# Nanobody edits against a bacterial GntR C-terminal domain-containing protein

The target, a bacterial GntR C-terminal domain-containing protein, has the sequence: MIGLVEPRQGDGTVVCDLSADSLVNPLATMLLRKRELVGELLDVRKMIEPPLAARAATHAAPEEIAYLEAILRRQREKVRSGELAIEEDSEFHYTIARAAKNSVVLKVLDVLMDLLRESRARSLQVEGRLQRSLAGHQRILNAIKRRDAAGAEAAMYQHVEEIEEIVLKKF

The binder starts as this 115-residue nanobody: QVQLVESGGGLVQAGGSLRLSCAASGFTVSNYYMAWYRQAPGKEREWVAAIFAKTGSTKYADSVKGRFTISRDNAKNTVYLQMNSLKPEDTAVYYCYVMLTLEYWGQGTQVTVSA

Modelled complex:
């Protein structure tokens, strides 16, 4: 059993209520000890984030699209100054996942991004990575604005695949 | 320099067929997501069909599924759209699209389907 077993109040039967923190801590320790498993975590990103982008292209409210545009503007400013935009990178992906209208997927993505925290930070420092990330986000946003679910899926898949190539070749 | 040149459009009667071609230069078509879009007068540009990089898997808009087929010829560096059982609703300018670091569009080819 992953994590700690905690009894539930008000229930005559003890049922384990696993929190996200209970699940992440044991998995994070095991996975971070084996750097080769970073590639498997990125493969999970390729399995779930492209369909989320497709759903966002269908379901995103105009306000969510405007927020994605604001994130990209901040990211462009940081890229111009040579700063890392890891907060903007996270905000972009979380906003897309939120627009997909599935709260369970948000929890899964949050766990996945926490497990990848260090490799994400390191990959954003690779030469040319910031420009590649901005271009990738722009392609994804453009497809979402066009309500092009297949294009959004493809753009997100290409984006995560570009990240994977950088991470696995350099790290 | 990236270039996309569409051809094969024209006037056809309902129920007929056309094959559009998109000749690409400046990149290898099998390495990138490529798609066909269309824009009818007074309407937004809409996605029609796509072929994914490397795997060659394809996806179609519901309105054309079963009637249209996207394919590619890697030796000729060309993407095709075979359009069968054409309807007047298919009348539009058809654009070839590629997703590189930037997005690129062809200039479009007119397809007109008469009743």
């Amino acid at each position: 059993m992953i994590g700690l077993v905690e009894p539930r109040q008000g229930d005559g039967t003890v049922v384990c209520d696993l929190s996200a923190d209970s699940l992440v801590n044991p998995l994070a320790t095991m996975l971070l000890r084996k750097r080769e498993l970073v590639g498997e975590l990125l493969d999970v990103r390729k399995m779930i984030e492209p369909p989320l982008a497709a759903r966002a292209a269908t379901h995103a409210a105009p306000e969510e699209i405007a927020y994605l545009e604001a994130i990209l503007r901040r990211q462009r400013e940081k890229v111009r100054s040579g700063e890392l935009a890891i907060e903007e990178d996270s905000e972009f992906h979380y906003t897309i996942a939120r627009a997909a209208k599935n709260s369970v997927v948000l929890k899964v993505l949050d766990v996945l991004m926490d497990l990848l925290r260090e490799s994400r930070a390191r990959s954003l420092q690779v030469e040319g990575r910031l420009q590649r990330s901005l271009a990738g986000h722009q392609r994804i946003l453009n497809a979402i604005k066009r309500r092009d679910a297949a294009g959004a899926e493809a753009a997100m898949y290409q984006h995560v695949e570009e990240i994977e190539e950088i991470v696995l070749k350099k790290f | 320099q990236v270039q996309l040149v569409e051809s094969g459009g024209g006037l056809v009667q309902a129920g007929g067929s056309l094959r559009l071609s998109c000749a690409a230069s400046g990149f290898t078509v099998s390495n990138y997501y490529m798609a066909w879009y269309r824009q009818a007068p007074g309407k937004e540009r809409e996605w029609v069909a796509a072929i994914f990089a490397k795997t060659g898997s394809t996806k179609y808009a519901d309105s054309v599924k079963g009637r249209f087929t996207i394919s590619r010829d890697n030796a000729k560096n060309t993407v095709y759209l075979q359009m069968n059982s054409l309807k007047p609703e298919d009348t539009a300018v058809y654009y070839c699209y590629v997703m590189l670091t930037l997005e690129y569009w062809g200039q479009g080819t007119q397809v007109t389907v008469s009743a």

Numbering runs sequentially along each chain and follows no antibody scheme. All structures and binding effects described here are predicted by computation, and none is measured in a laboratory.

## The site

The site is helical apart from one loop residue, target D148. Target A150, G151 and A154 form a patch whose small residues leave room for aromatic rings. Binder Y33 in CDR1 covers all three, F52 in CDR2 rests on target A154, and framework W47 lies against target D148 and A150.

Polar contacts accompany this patch. Binder Y37 hydrogen-bonds to target R146 and D148, and binder K59 forms a salt bridge with target E153. In CDR3, M99 lies against target R139, A155 and Q158, while T101 makes a backbone hydrogen bond to target R139. Binder E103 hydrogen-bonds to target N142 and pairs with the charge of target R146.

Each variant is made from the current lead, the best design so far, which is initially the starting nanobody.

## CDR3 and the rings over the alanine patch

Per the model, binding after Y97F and M99W drops sharply relative to the current lead. Binder Y97 originally only grazes target R146, whereas M99 fits against target R139, A155 and Q158. The variant has no reliable bound structure. A rigid indole may fit poorly where flexible methionine sits, but its effect cannot be separated from the loss of the tyrosine hydroxyl.

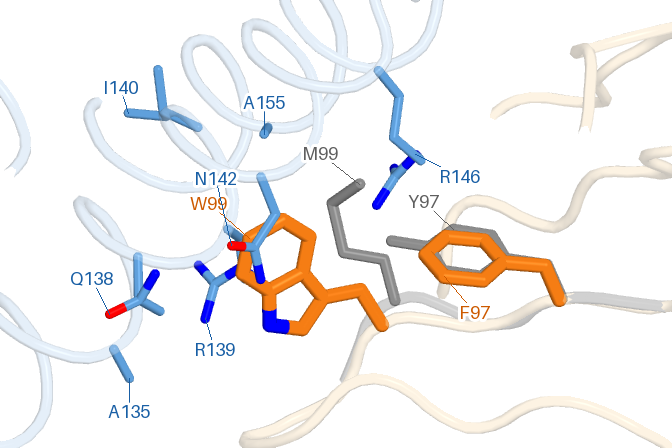
M99W and Y97F are overlaid on the earlier pose, with old side chains gray, new ones orange, and target A135, Q138, R139, I140, N142, R146 and A155 blue. In every panel, a dashed line is a polar contact in that particular model; a bond that most other predictions lack is treated as absent in the text.

The variant carrying Y33R and F52H is predicted to bind much less strongly than the current lead. Both original rings touch target A154, and with their replacements the nanobody cannot be placed with confidence. More polar side chains probably suit this nonpolar patch poorly, although either edit could be responsible.

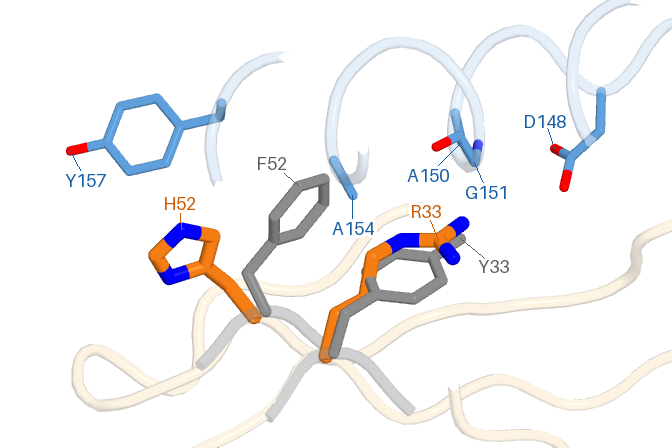
Y33R and F52H are overlaid on the earlier pose beside target D148, A150, G151, A154 and Y157.

Y33G is flagged for a large predicted loss of affinity. Glycine removes the ring covering target A150, G151 and A154, and no dependable pose emerges. Lost packing and a more flexible CDR1 are both plausible causes. The starting design remains the current lead.

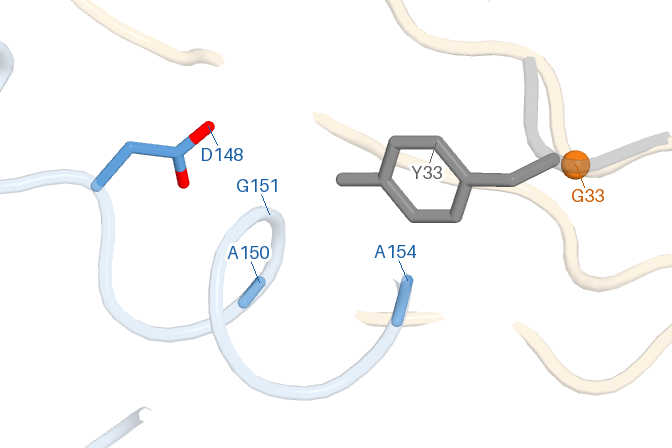
Y33G is overlaid on the earlier pose beside target D148, A150, G151 and A154.

## CDR2 and the base of CDR3

After Y32A and F52W, modelled binding rises above that of the current lead. Binder position 32 has no steady target contact before or after. At position 52, tryptophan keeps the contact with target A154 and also reaches target Y157, suggesting that the larger ring spans more of the helix.

Elsewhere, binder K54 meets target Y157 and binder Y97 gains a hydrogen bond to target R146. Binder W47, K59 and M99 lose their respective contacts with target A150, E153 and Q158. This comparison cannot divide the credit between the edits, and both are carried forward.

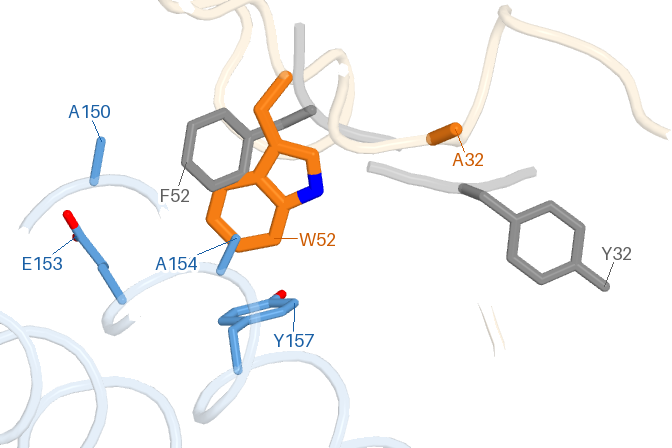
F52W and Y32A are shown with target A150, E153, A154 and Y157.

Assessed for target binding, the Y97H variant is expected to be far weaker than the current lead. The tyrosine hydrogen-bonds to target R146, whereas histidine leaves the bound arrangement uncertain. The smaller, more polar ring may fill the space at the base of CDR3 less well.

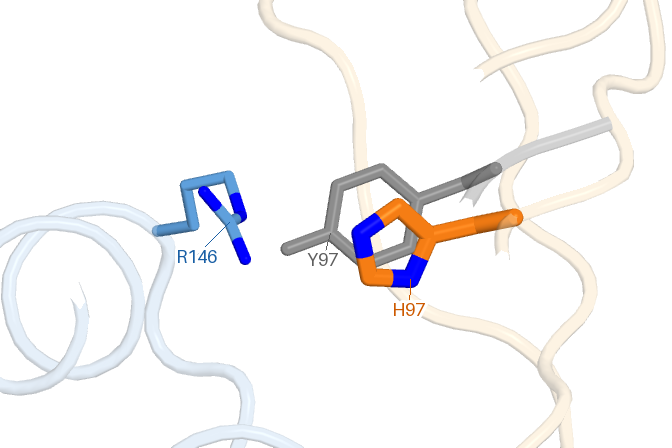
Y97H is shown with target R146.

T55S registers as a predicted gain in affinity. Neither threonine nor serine at this CDR2 position touches the target steadily, so the effect of removing a methyl group is presumably indirect. Binder W47 regains target A150, binder M99 regains target Q158, and binder L100 adds a backbone hydrogen bond to target R139. Binder Y33 gives up its contacts with target A150 and G151, including a hydrogen bond to the glycine backbone. The nanobody may be settling a little differently on the site. S55 joins the current lead.

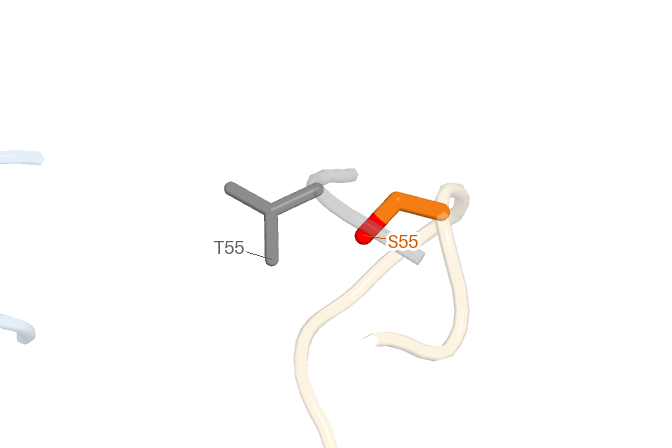
T55S is shown with the old binder overlaid on the new pose and no target residue close enough to draw.

## CDR3 beside the target arginines, with CDR1 position 33

Computed binding after T101D falls far below that of the current lead. The backbone hydrogen bond to target R139 persists, so the contacts do not explain the drop. Aspartate gains no salt bridge despite the nearby arginine, and it may pay to shed water without a compensating interaction.

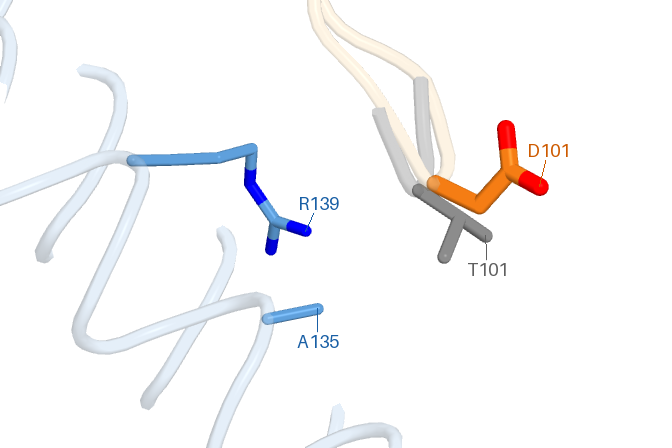
T101D is shown with target A135 and R139.

With Y97R and L100F, the nanobody is predicted to hold the target much more weakly than the current lead does. In that lead, Y97 only brushes target R146, and L100 makes backbone hydrogen bonds to target R139 and Q158. The variant yields no trustworthy pose. Arginine could repel target R146, or phenylalanine could disturb the CDR3 backbone, but the pairing leaves the cause open.

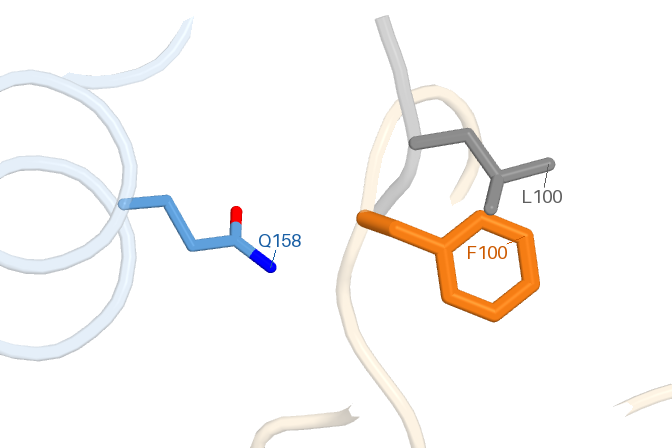
L100F is shown with target Q158.

The prediction for Y97L flags a large affinity loss. The tyrosine's marginal contact with target R146 gives way to an unresolved complex. So slight a contact hardly accounts for the result, which suggests that the ring supports the nanobody's own structure in a way leucine cannot.

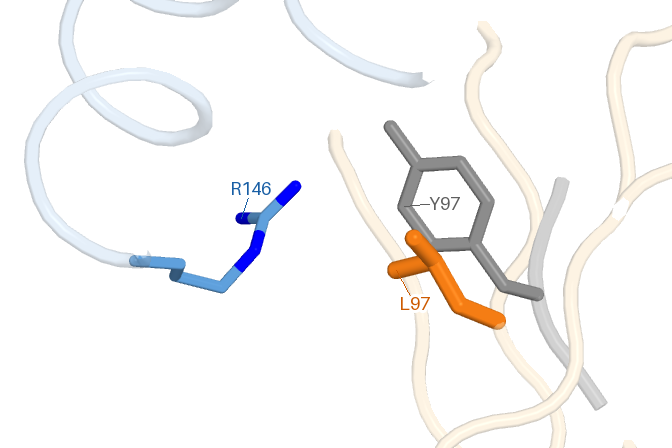
Y97L is shown with target R146.

In the model, Y33L with T101Q moves binding steeply downward from the current lead. Beforehand, binder Y33 rests on target A154 and binder T101 makes its backbone bond to target R139. Afterwards, no contacts can be assigned reliably. Loss of the ring would fit the Y33G result, but the effect of glutamine is not isolated.

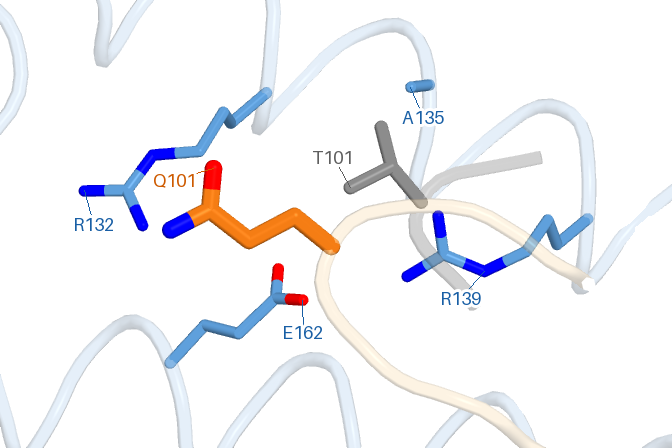
T101Q is shown with target R132, A135, R139 and E162.

The T101L variant is computed to bind more strongly than the current lead. Leucine retains the backbone hydrogen bond to target R139 and adds packing against target R132 and A135. An alanine methyl group and the carbon chain of an arginine both offer nonpolar surface, which may explain why leucine suits this spot and aspartate does not. L101 is carried forward.

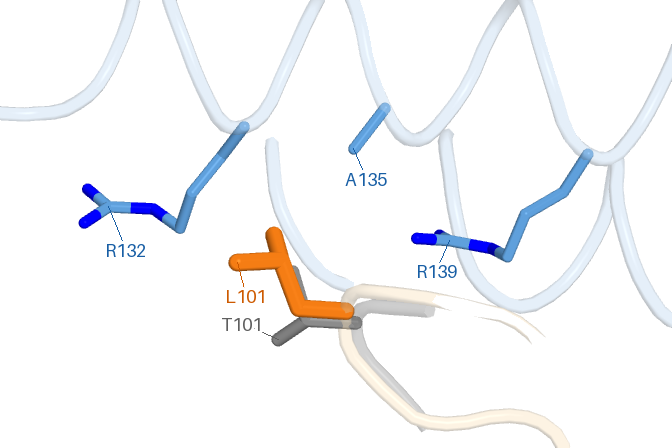
T101L is shown with target R132, A135 and R139.

## Aromatic positions across the CDRs

Y33F is flagged for a steep fall in predicted affinity. Phenylalanine lies against target A154 just as tyrosine does, so the contacts leave the result unexplained. The edit removes only the hydroxyl, which by inference matters even without a steady hydrogen bond to the target in the current lead.

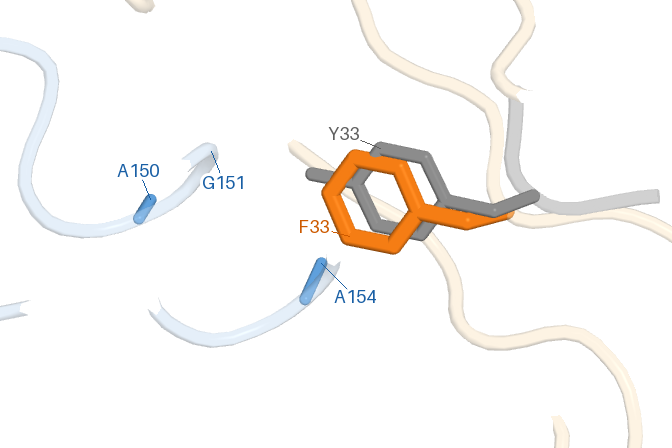
Y33F is shown with target A150, G151 and A154.

Modelled binding after Y97R alone sinks far below that of the current lead. Binder Y97 has no persistent target contact at this stage, yet arginine leaves the nanobody without a convincing placement. The edit is therefore unfavorable even without L100F. Charge repulsion may contribute, but a structural role for tyrosine better fits the histidine and leucine results as well.

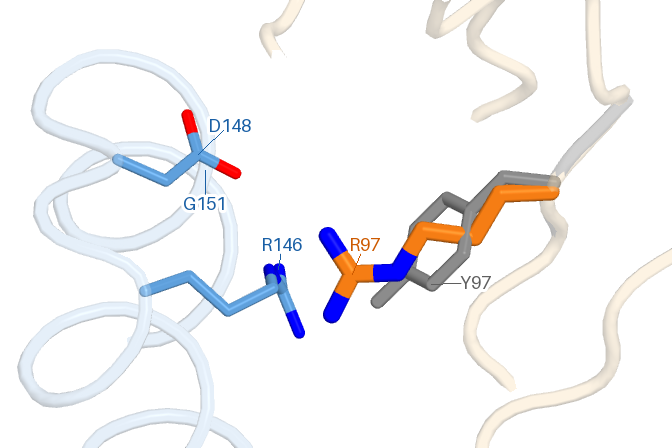
Y97R is overlaid on the earlier pose beside target R146, D148 and G151.

The Y33V variant is expected to bind far less tightly than the current lead. A short, branched side chain replaces the ring on target A154, and the binding geometry becomes uncertain. Valine probably lacks the reach and flat face of tyrosine, and it also has no hydroxyl.

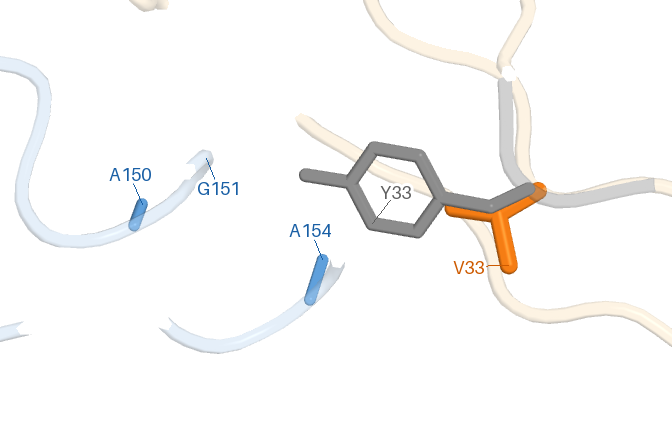
Y33V is overlaid on the earlier pose beside target A150, G151 and A154.

W52F registers as a large loss of computed affinity. Phenylalanine keeps target A154 but no longer reaches target Y157, and binder M99 loses target Q158. Binder Y33 recovers its packing against target A150 and G151 and its bond to the glycine backbone, evidently without compensating. This reversal isolates position 52 and supports a benefit from tryptophan itself, so W52 stays.

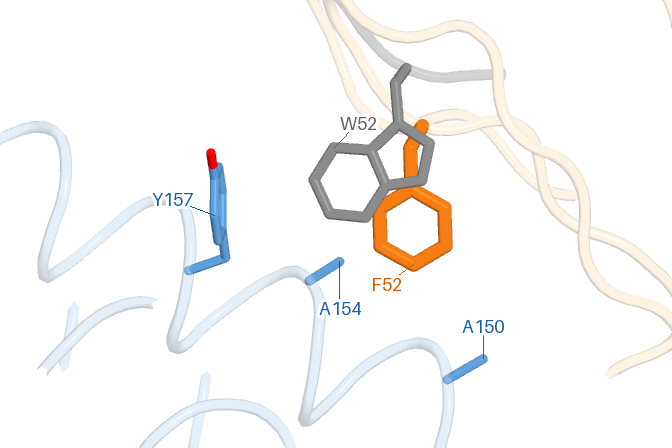
W52F is shown with target A150, A154 and Y157.

## The resulting interface

The best design overall carries Y32A, F52W, T55S and T101L. It is predicted to bind far more strongly than the starting nanobody, and its interface is modelled with confidence.

Its sequence is: QVQLVESGGGLVQAGGSLRLSCAASGFTVSNAYMAWYRQAPGKEREWVAAIWAKSGSTKYADSVKGRFTISRDNAKNTVYLQMNSLKPEDTAVYYCYVMLLLEYWGQGTQVTVSA

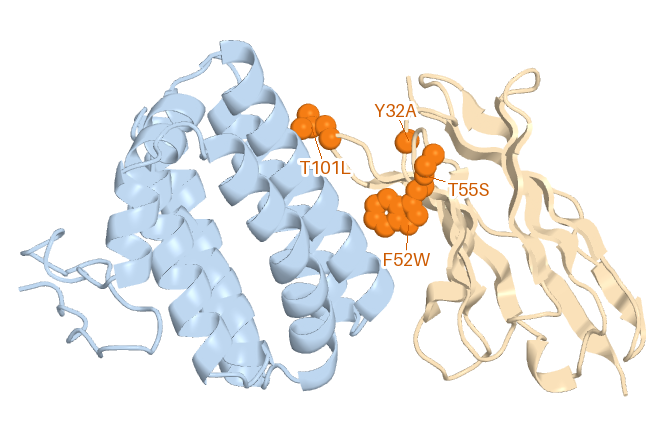
The whole final complex is shown with the target pale blue, the binder pale orange, and side chains that differ from the start as orange spheres.

## What this target wants from a binder

The predictions favor aromatic cover over the target's small residues: tyrosine at binder position 33 on target A154, and tryptophan at 52 spanning target A154 and Y157. In CDR3, they favor leucine at 101 against target R132 and A135, with backbone hydrogen bonds from binder positions 100 and 101 to target R139. Serine at binder position 55 appears to help indirectly, while A32 and M99 are never tested by single edits.

Binder M99 lies against target R139, A154, A155 and Q158, and several unedited residues complete the modelled interface. Binder Y37 bonds to target D148, binder W47 and W105 rest on target A150 and R146, and binder E103 engages target N142 and R146. The salt bridge from binder K59 to target E153 is present again.

The predictions disfavor aspartate at binder position 101, a return to phenylalanine at 52, and every tested replacement of Y33 or Y97. They support keeping both tyrosines, even though Y97 makes little direct contact with the target.